The binder covers a surface of a putative phage head-tail adaptor from Clostridium, where several strands and an adjoining loop present hydrophobic side chains among lysines and arginines.

The target's sequence: MALYTINPGEFKHFIQIGKYIYQGKDDDNIPVEKFEIKLKAKAQIINVSGKEIALNEGKANVVNKRFIIRYPRHIDICTDDVIIYNNKNYNITYPSDIKEQHKYLEIVAELIE

The starting design, an 89-residue minibinder: MTIIEKIMLNLKKILGNKPTKLMLRYYAEEIAADYEENETAESKREAIKDLARSTFEAGKGEIEGVTDEQVEKLYDLAEEYDEEVRANQ

All structures and changes in binding described here come from computation, not from measurement. At the start, the binder's second helix runs across the target's Ile37 to Lys42 and Arg70 to Ile75, while its third helix meets the target's Phe14. Every substitution is in the binder, and each round is judged against the baseline, the best design so far.

What is Asp34Leu likely to do to binding? Likely enhance it. Asp34, on the second helix, forms a salt bridge with the target's Arg70, which leucine only grazes. The binder's Glu30 now pairs with Arg70, giving up the target's Lys42. With the binder's Glu37 also beside that arginine, removing one carboxylate may relieve a crowding of negative charge. Leu34 is carried forward.

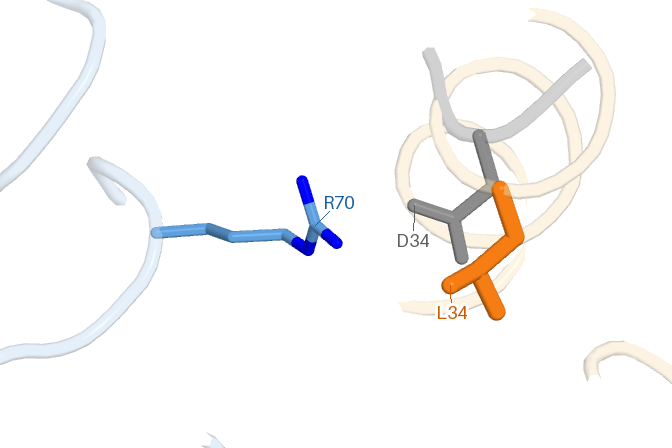
Asp34Leu beside the target's Arg70, with the old side chain gray, the new one orange and the target residue blue. In every panel, a dashed line is a polar contact in that particular model; the text goes by what most predictions agree on, which may be fewer bonds.

Following Thr55Leu, how does the binder compare with the baseline? It is predicted to bind better. On the third helix, Thr55 only brushes the target's Lys40, whereas leucine rests against the target's Phe14, plausibly shielding the ring from water. Elsewhere, the binder's Glu29 gains a hydrogen bond to the target's His74, while its Glu37 and Phe56 leave the target's Pro8 and Lys40. Leu55 joins the baseline.

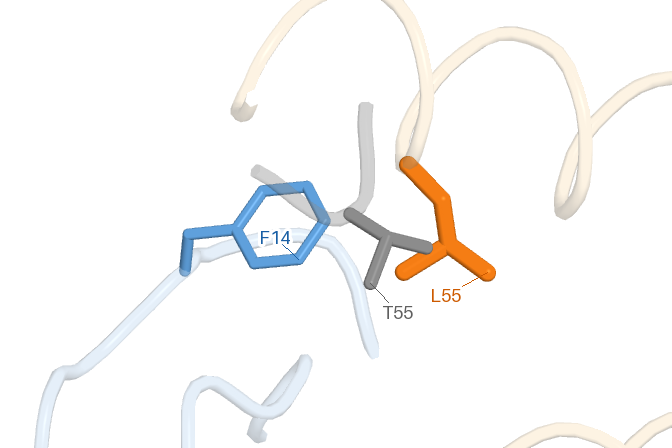
Thr55Leu with the target's Phe14.

Where does the Leu51Trp variant land relative to the baseline? Below it in predicted binding, so leucine stays. Leu51, on the third helix, hardly reaches the target's Lys42, and tryptophan makes no lasting contact with the target. So small a contact change explains little, though the bulky ring may disturb the binder's own packing.

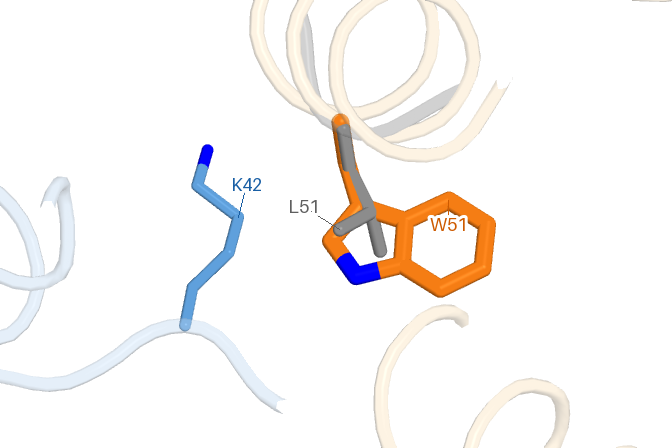
Leu51Trp with the target's Lys42.

Is modelled binding increased, decreased or unchanged by Glu29Trp+Ala58Val? Greatly decreased, and the pair is dropped. In the baseline, Glu29 on the second helix lies against the target's Arg73 and hydrogen-bonds to its His74. Ala58, on the third, touches the target's Phe14 and makes a backbone hydrogen bond to its Lys40. The variant cannot be placed reliably on the target, so its contacts are unknown and neither substitution can be singled out.

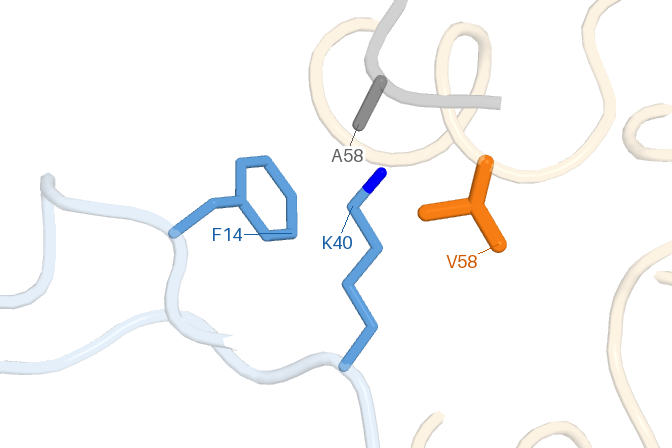
Ala58Val near the target's Phe14 and Lys40, with the variant laid onto the earlier design's pose.

In brief, what is the expected effect of Glu29Lys? It is expected to diminish binding sharply. Lysine puts a positive charge where glutamate meets the target's Arg73 and His74. Repulsion from the arginine is a reasonable inference, although the model finds no dependable bound arrangement in which to check it. Glu29 remains.

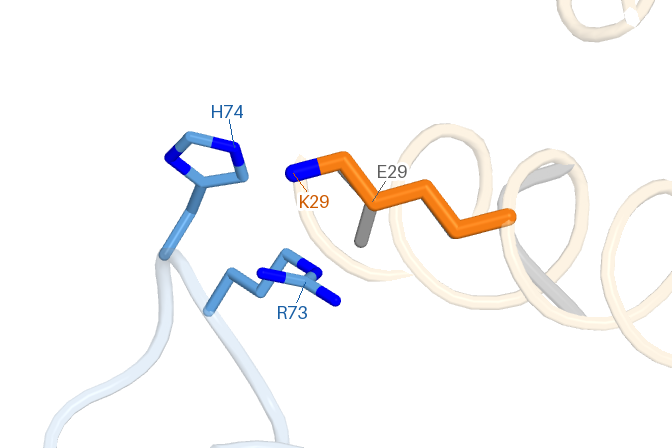
Glu29Lys near the target's Arg73 and His74, overlaid on the earlier design's pose.

How would you summarise the consequence of Phe56Ile+Lys60Leu? Enhanced binding is predicted. Position 56, on the third helix, has no persistent target contact before or after. In the binder's loop, Lys60 has none either, but Leu60 settles against the target's Lys40. Replacing a like charge with a nonpolar partner for that lysine's hydrocarbon stem may help, though the two substitutions are not tested separately. Both are kept, even though the binder's Glu29 and Ser54 lose hydrogen bonds to the target's His74 and Lys42, respectively.

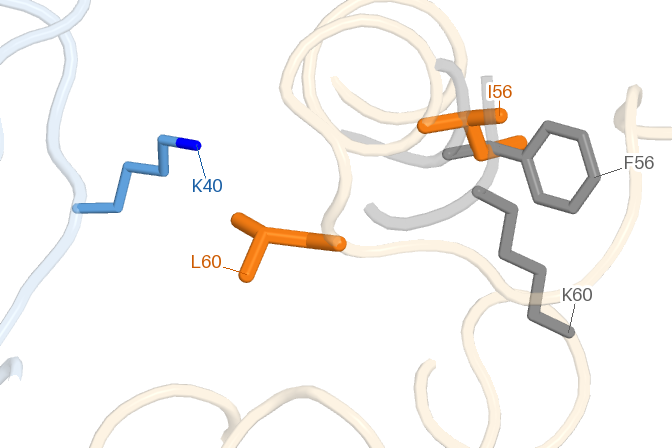
Lys60Leu and Phe56Ile with the target's Lys40, the old binder laid onto the new pose.

What is Arg25Gly likely to do to binding? Likely nothing much. Arg25, on the second helix, leans on the target's His74, and glycine gives up that contact. Meanwhile the binder's Glu29 gains a salt bridge to the target's Arg73. Either the lost contact matters little or the new pairing offsets it. The baseline stands.

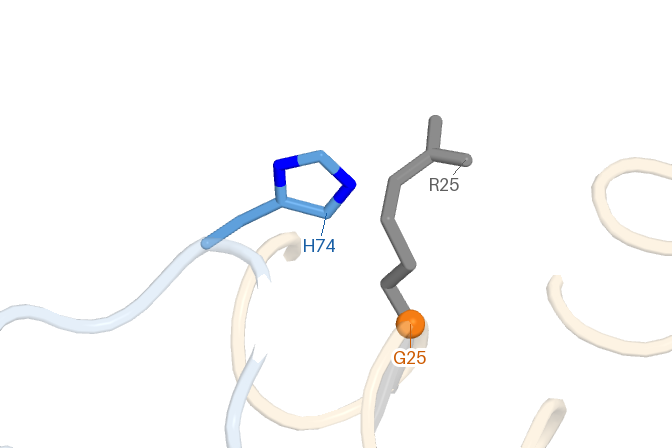
Arg25Gly with the target's His74.

With Arg25Tyr, how does the binder compare with the baseline? It is predicted to bind comparably. Tyrosine takes over arginine's contact with the target's His74, and the binder's Glu29 again pairs with the target's Arg73. Since a ring, a long cation and no side chain fare alike, position 25 seems permissive. Arg25 is retained.

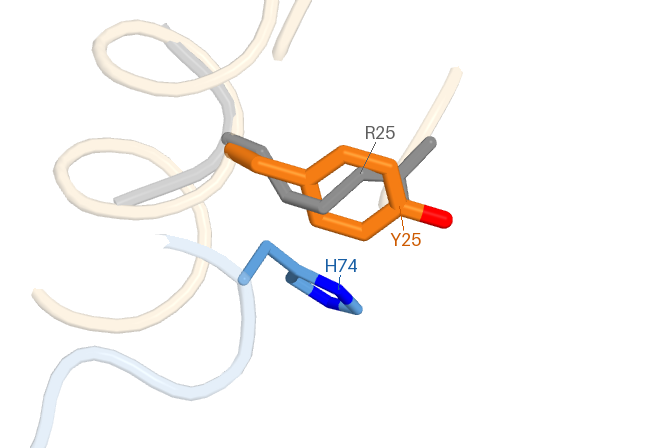
Arg25Tyr with the target's His74.

Where does Leu22Tyr+Met23Tyr land relative to the baseline? Far below it in computed binding, and it is set aside. On the second helix, Leu22 touches the target's Ile75, and Tyr22 reaches its His74 as well. Met23 lies on the target's Ile37 and Leu39, while Tyr23 lies on its Lys38 and Leu39 and hydrogen-bonds to the backbone of Ile37 and Lys38. These added contacts do not explain the decline, and this round alone cannot assign it to either tyrosine.

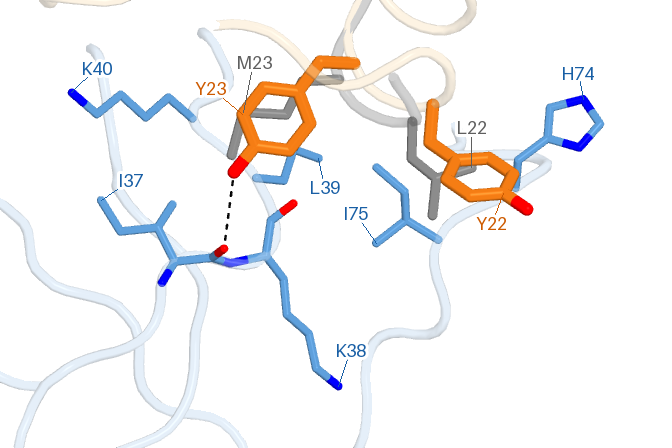
Met23Tyr and Leu22Tyr with the target's Ile37 to Lys40, His74 and Ile75.

Does Leu51Pro leave predicted binding increased, decreased or unchanged? Greatly decreased, so Leu51 stays. A glancing contact with the target's Lys42 gives way to one with its Arg70. Contacts shift elsewhere too: the binder's Tyr26 moves from the target's Ala41 to Tyr71, and the binder's Glu29 from the target's Arg73 to His74. Proline lacks the backbone hydrogen-bond donor a helix uses, so it probably distorts the third helix.

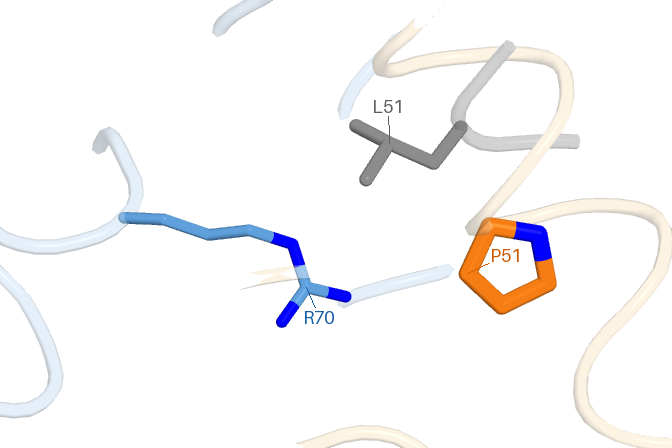
Leu51Pro with the target's Arg70, the old binder laid onto the new pose.

What effect should be expected from Glu29Asn+Ser54Tyr? It is expected to diminish binding severely, and neither substitution is kept. In the baseline, Glu29 meets the target's Arg73, and Ser54 on the third helix meets its Phe14. The variant's placement is too uncertain to yield contacts. Losing a negative charge near the arginine, crowding the phenylalanine, or both could be responsible.

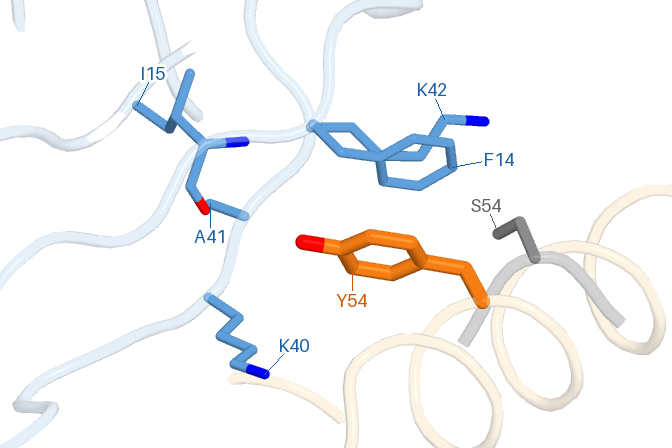
Ser54Tyr with the target's Phe14, Ile15 and Lys40 to Lys42.

What is the consequence of Leu22Trp+Ala58Glu? Essentially unaltered binding, by prediction. Tryptophan keeps leucine's contact with the target's Ile75 and adds His74. Glu58 loses alanine's packing against the target's Lys40 but preserves the backbone hydrogen bond to it and the contact with Phe14. The binder's Tyr27 also gains the target's Leu39. Both substitutions may be tolerated, or their effects may cancel, and the baseline is unchanged.

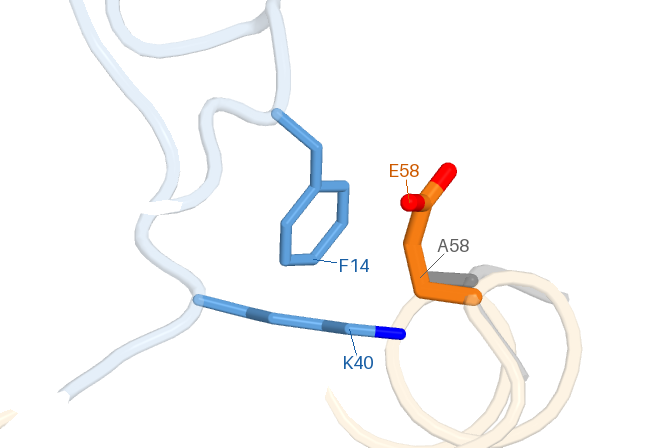
Ala58Glu with the target's Phe14 and Lys40.

What is Met23Ile likely to do to binding? Likely diminish it. Methionine spans the target's Ile37 and Leu39, while isoleucine reaches only Leu39. Branching next to the backbone may make it a poorer fit against this strand. New polar contacts, from the binder's Tyr27 and Glu30 to the target's Lys42 among others, apparently do not compensate. Met23 is kept.

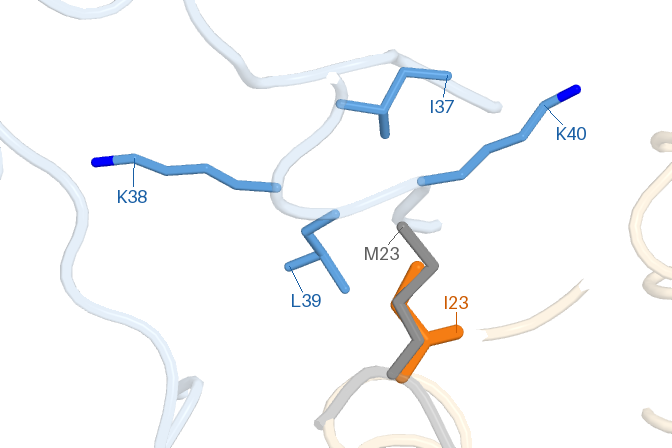
Met23Ile with the target's Ile37 to Lys40.

Following Leu22Tyr alone, how does the binder compare with the baseline? It binds comparably in the model, and Leu22 stays. Tyrosine rests on the target's Ile75 just as leucine does. This points to Met23Tyr, by itself or in combination, as the likely source of the earlier double tyrosine's decline.

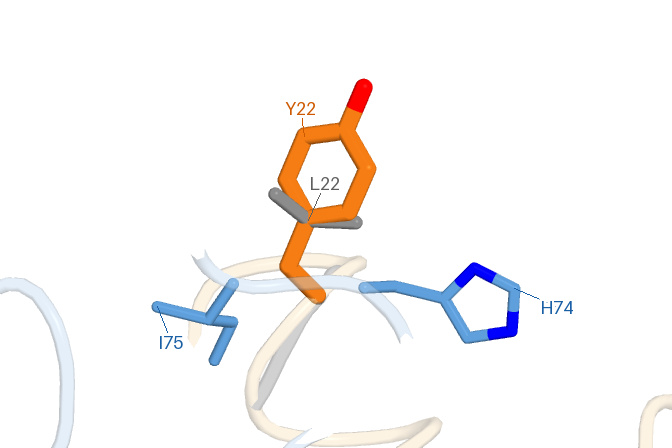
Leu22Tyr with the target's His74 and Ile75.

Where does the Met23Phe variant land relative to the baseline? Far below it in predicted binding, and it is discarded. The ring keeps the target's Leu39 but trades Ile37 for Lys38, and the binder's Ser54 comes away from the target's Phe14. A rigid aromatic group here may shift how the binder sits, which would also fit the result with Tyr23.

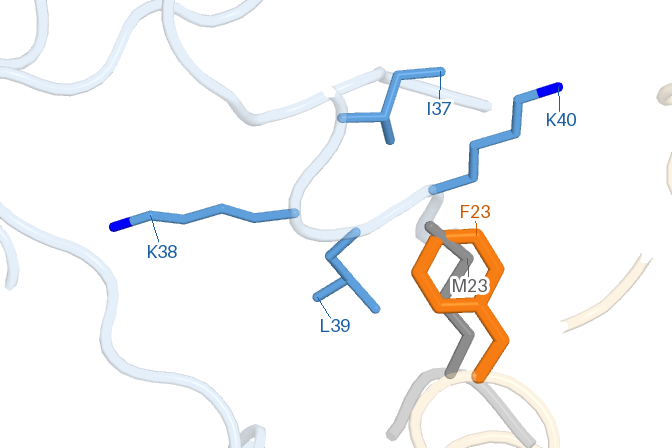
Met23Phe with the target's Ile37 to Lys40.

Is computed binding increased, decreased or unchanged by Met23Glu? About unchanged, so methionine remains. Glutamate loses the target's Ile37, holds its Leu39 and adds a hydrogen bond to the backbone of its Lys40. Losing Ile37 therefore need not be costly. What glutamate shares with methionine is a flexible chain, unbranched near the backbone, and that shape may be what this site accommodates.

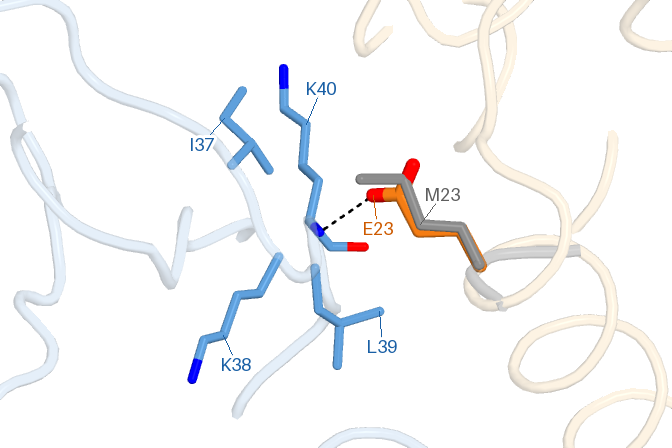
Met23Glu with the target's Ile37 to Lys40.

What, in short, is the expected effect of Leu55Lys? It is expected to diminish binding greatly. Leucine covers the target's Phe14, whereas the lysine variant has no trustworthy position on the target. A positive charge presumably suits neither that nonpolar ring nor the target's nearby Lys40. Leu55 is retained.

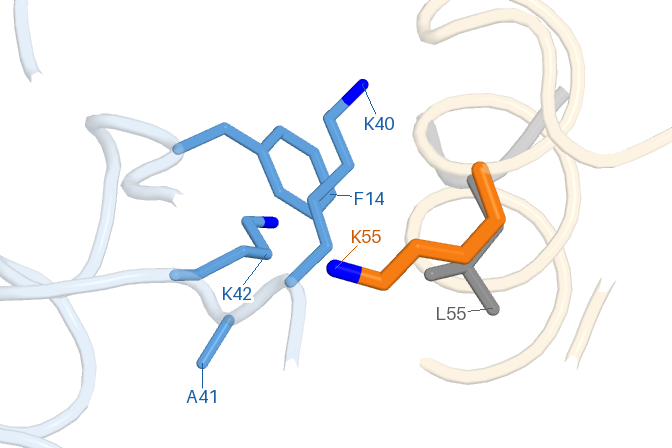
Leu55Lys near the target's Phe14 and Lys40 to Lys42, overlaid on the earlier design's pose.

How would you sum up the consequence of Glu37Phe+Ser54Ile? Much reduced binding is predicted, and the pair is not adopted. Glu37, on the second helix, forms a salt bridge with the target's Arg70 and touches its Pro8, while Ser54 sits against its Phe14. No reliable complex emerges for the variant. Removing the charge or adding bulk at position 54 could each matter, but their effects cannot be separated.

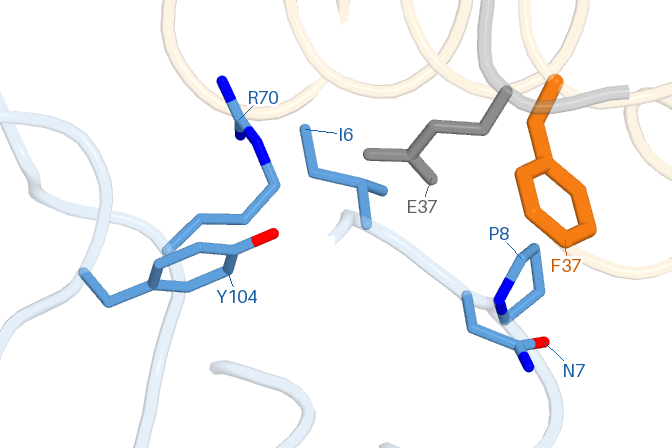
Glu37Phe with the target's Ile6, Asn7, Pro8, Arg70 and Tyr104.

The best design overall carries Asp34Leu+Thr55Leu+Phe56Ile+Lys60Leu. It is predicted to bind far better than the start, and its interface is modelled with confidence.

Its sequence: MTIIEKIMLNLKKILGNKPTKLMLRYYAEEIAALYEENETAESKREAIKDLARSLIEAGLGEIEGVTDEQVEKLYDLAEEYDEEVRANQ

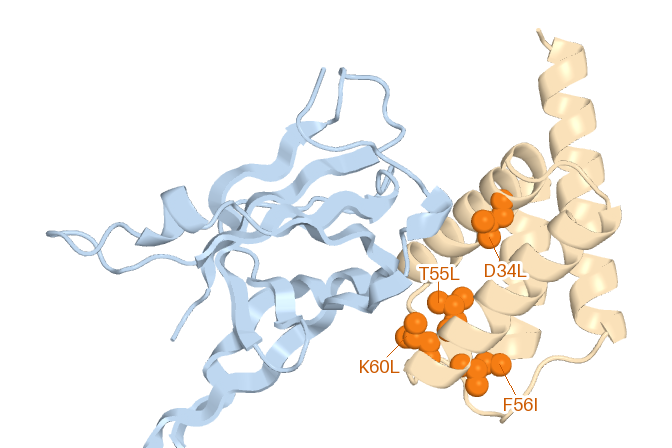
The whole final complex, with the target pale blue, the binder pale orange and the side chains that differ from the start as orange spheres.

The predictions favor a binder that combines nonpolar cover for the target's strands with acidic partners for its arginines. Leucines at binder positions 55 and 60 meet the target's Phe14 and Lys40, with the clearer evidence for 55, and the small Ser54 and Ala58 complete that patch. The binder's Glu30 and Glu37 pair with the target's Arg70, and its Glu29 lies by the target's Arg73, while position 34 does better as leucine than as another acid, aspartate. The binder's Tyr26 and Tyr27 hydrogen-bond to the target's backbone at Arg70 and Lys40, though neither is varied. Against the target's Leu39, position 23 favors a flexible chain such as methionine or glutamate, whereas 22 accepts large hydrophobic or aromatic residues and 25 is tolerant.

The predictions argue against lysine at binder positions 29 or 55, rings or isoleucine at 23, and tryptophan or proline at 51. Bulk at 54 is also suspect, although it appears only alongside other substitutions.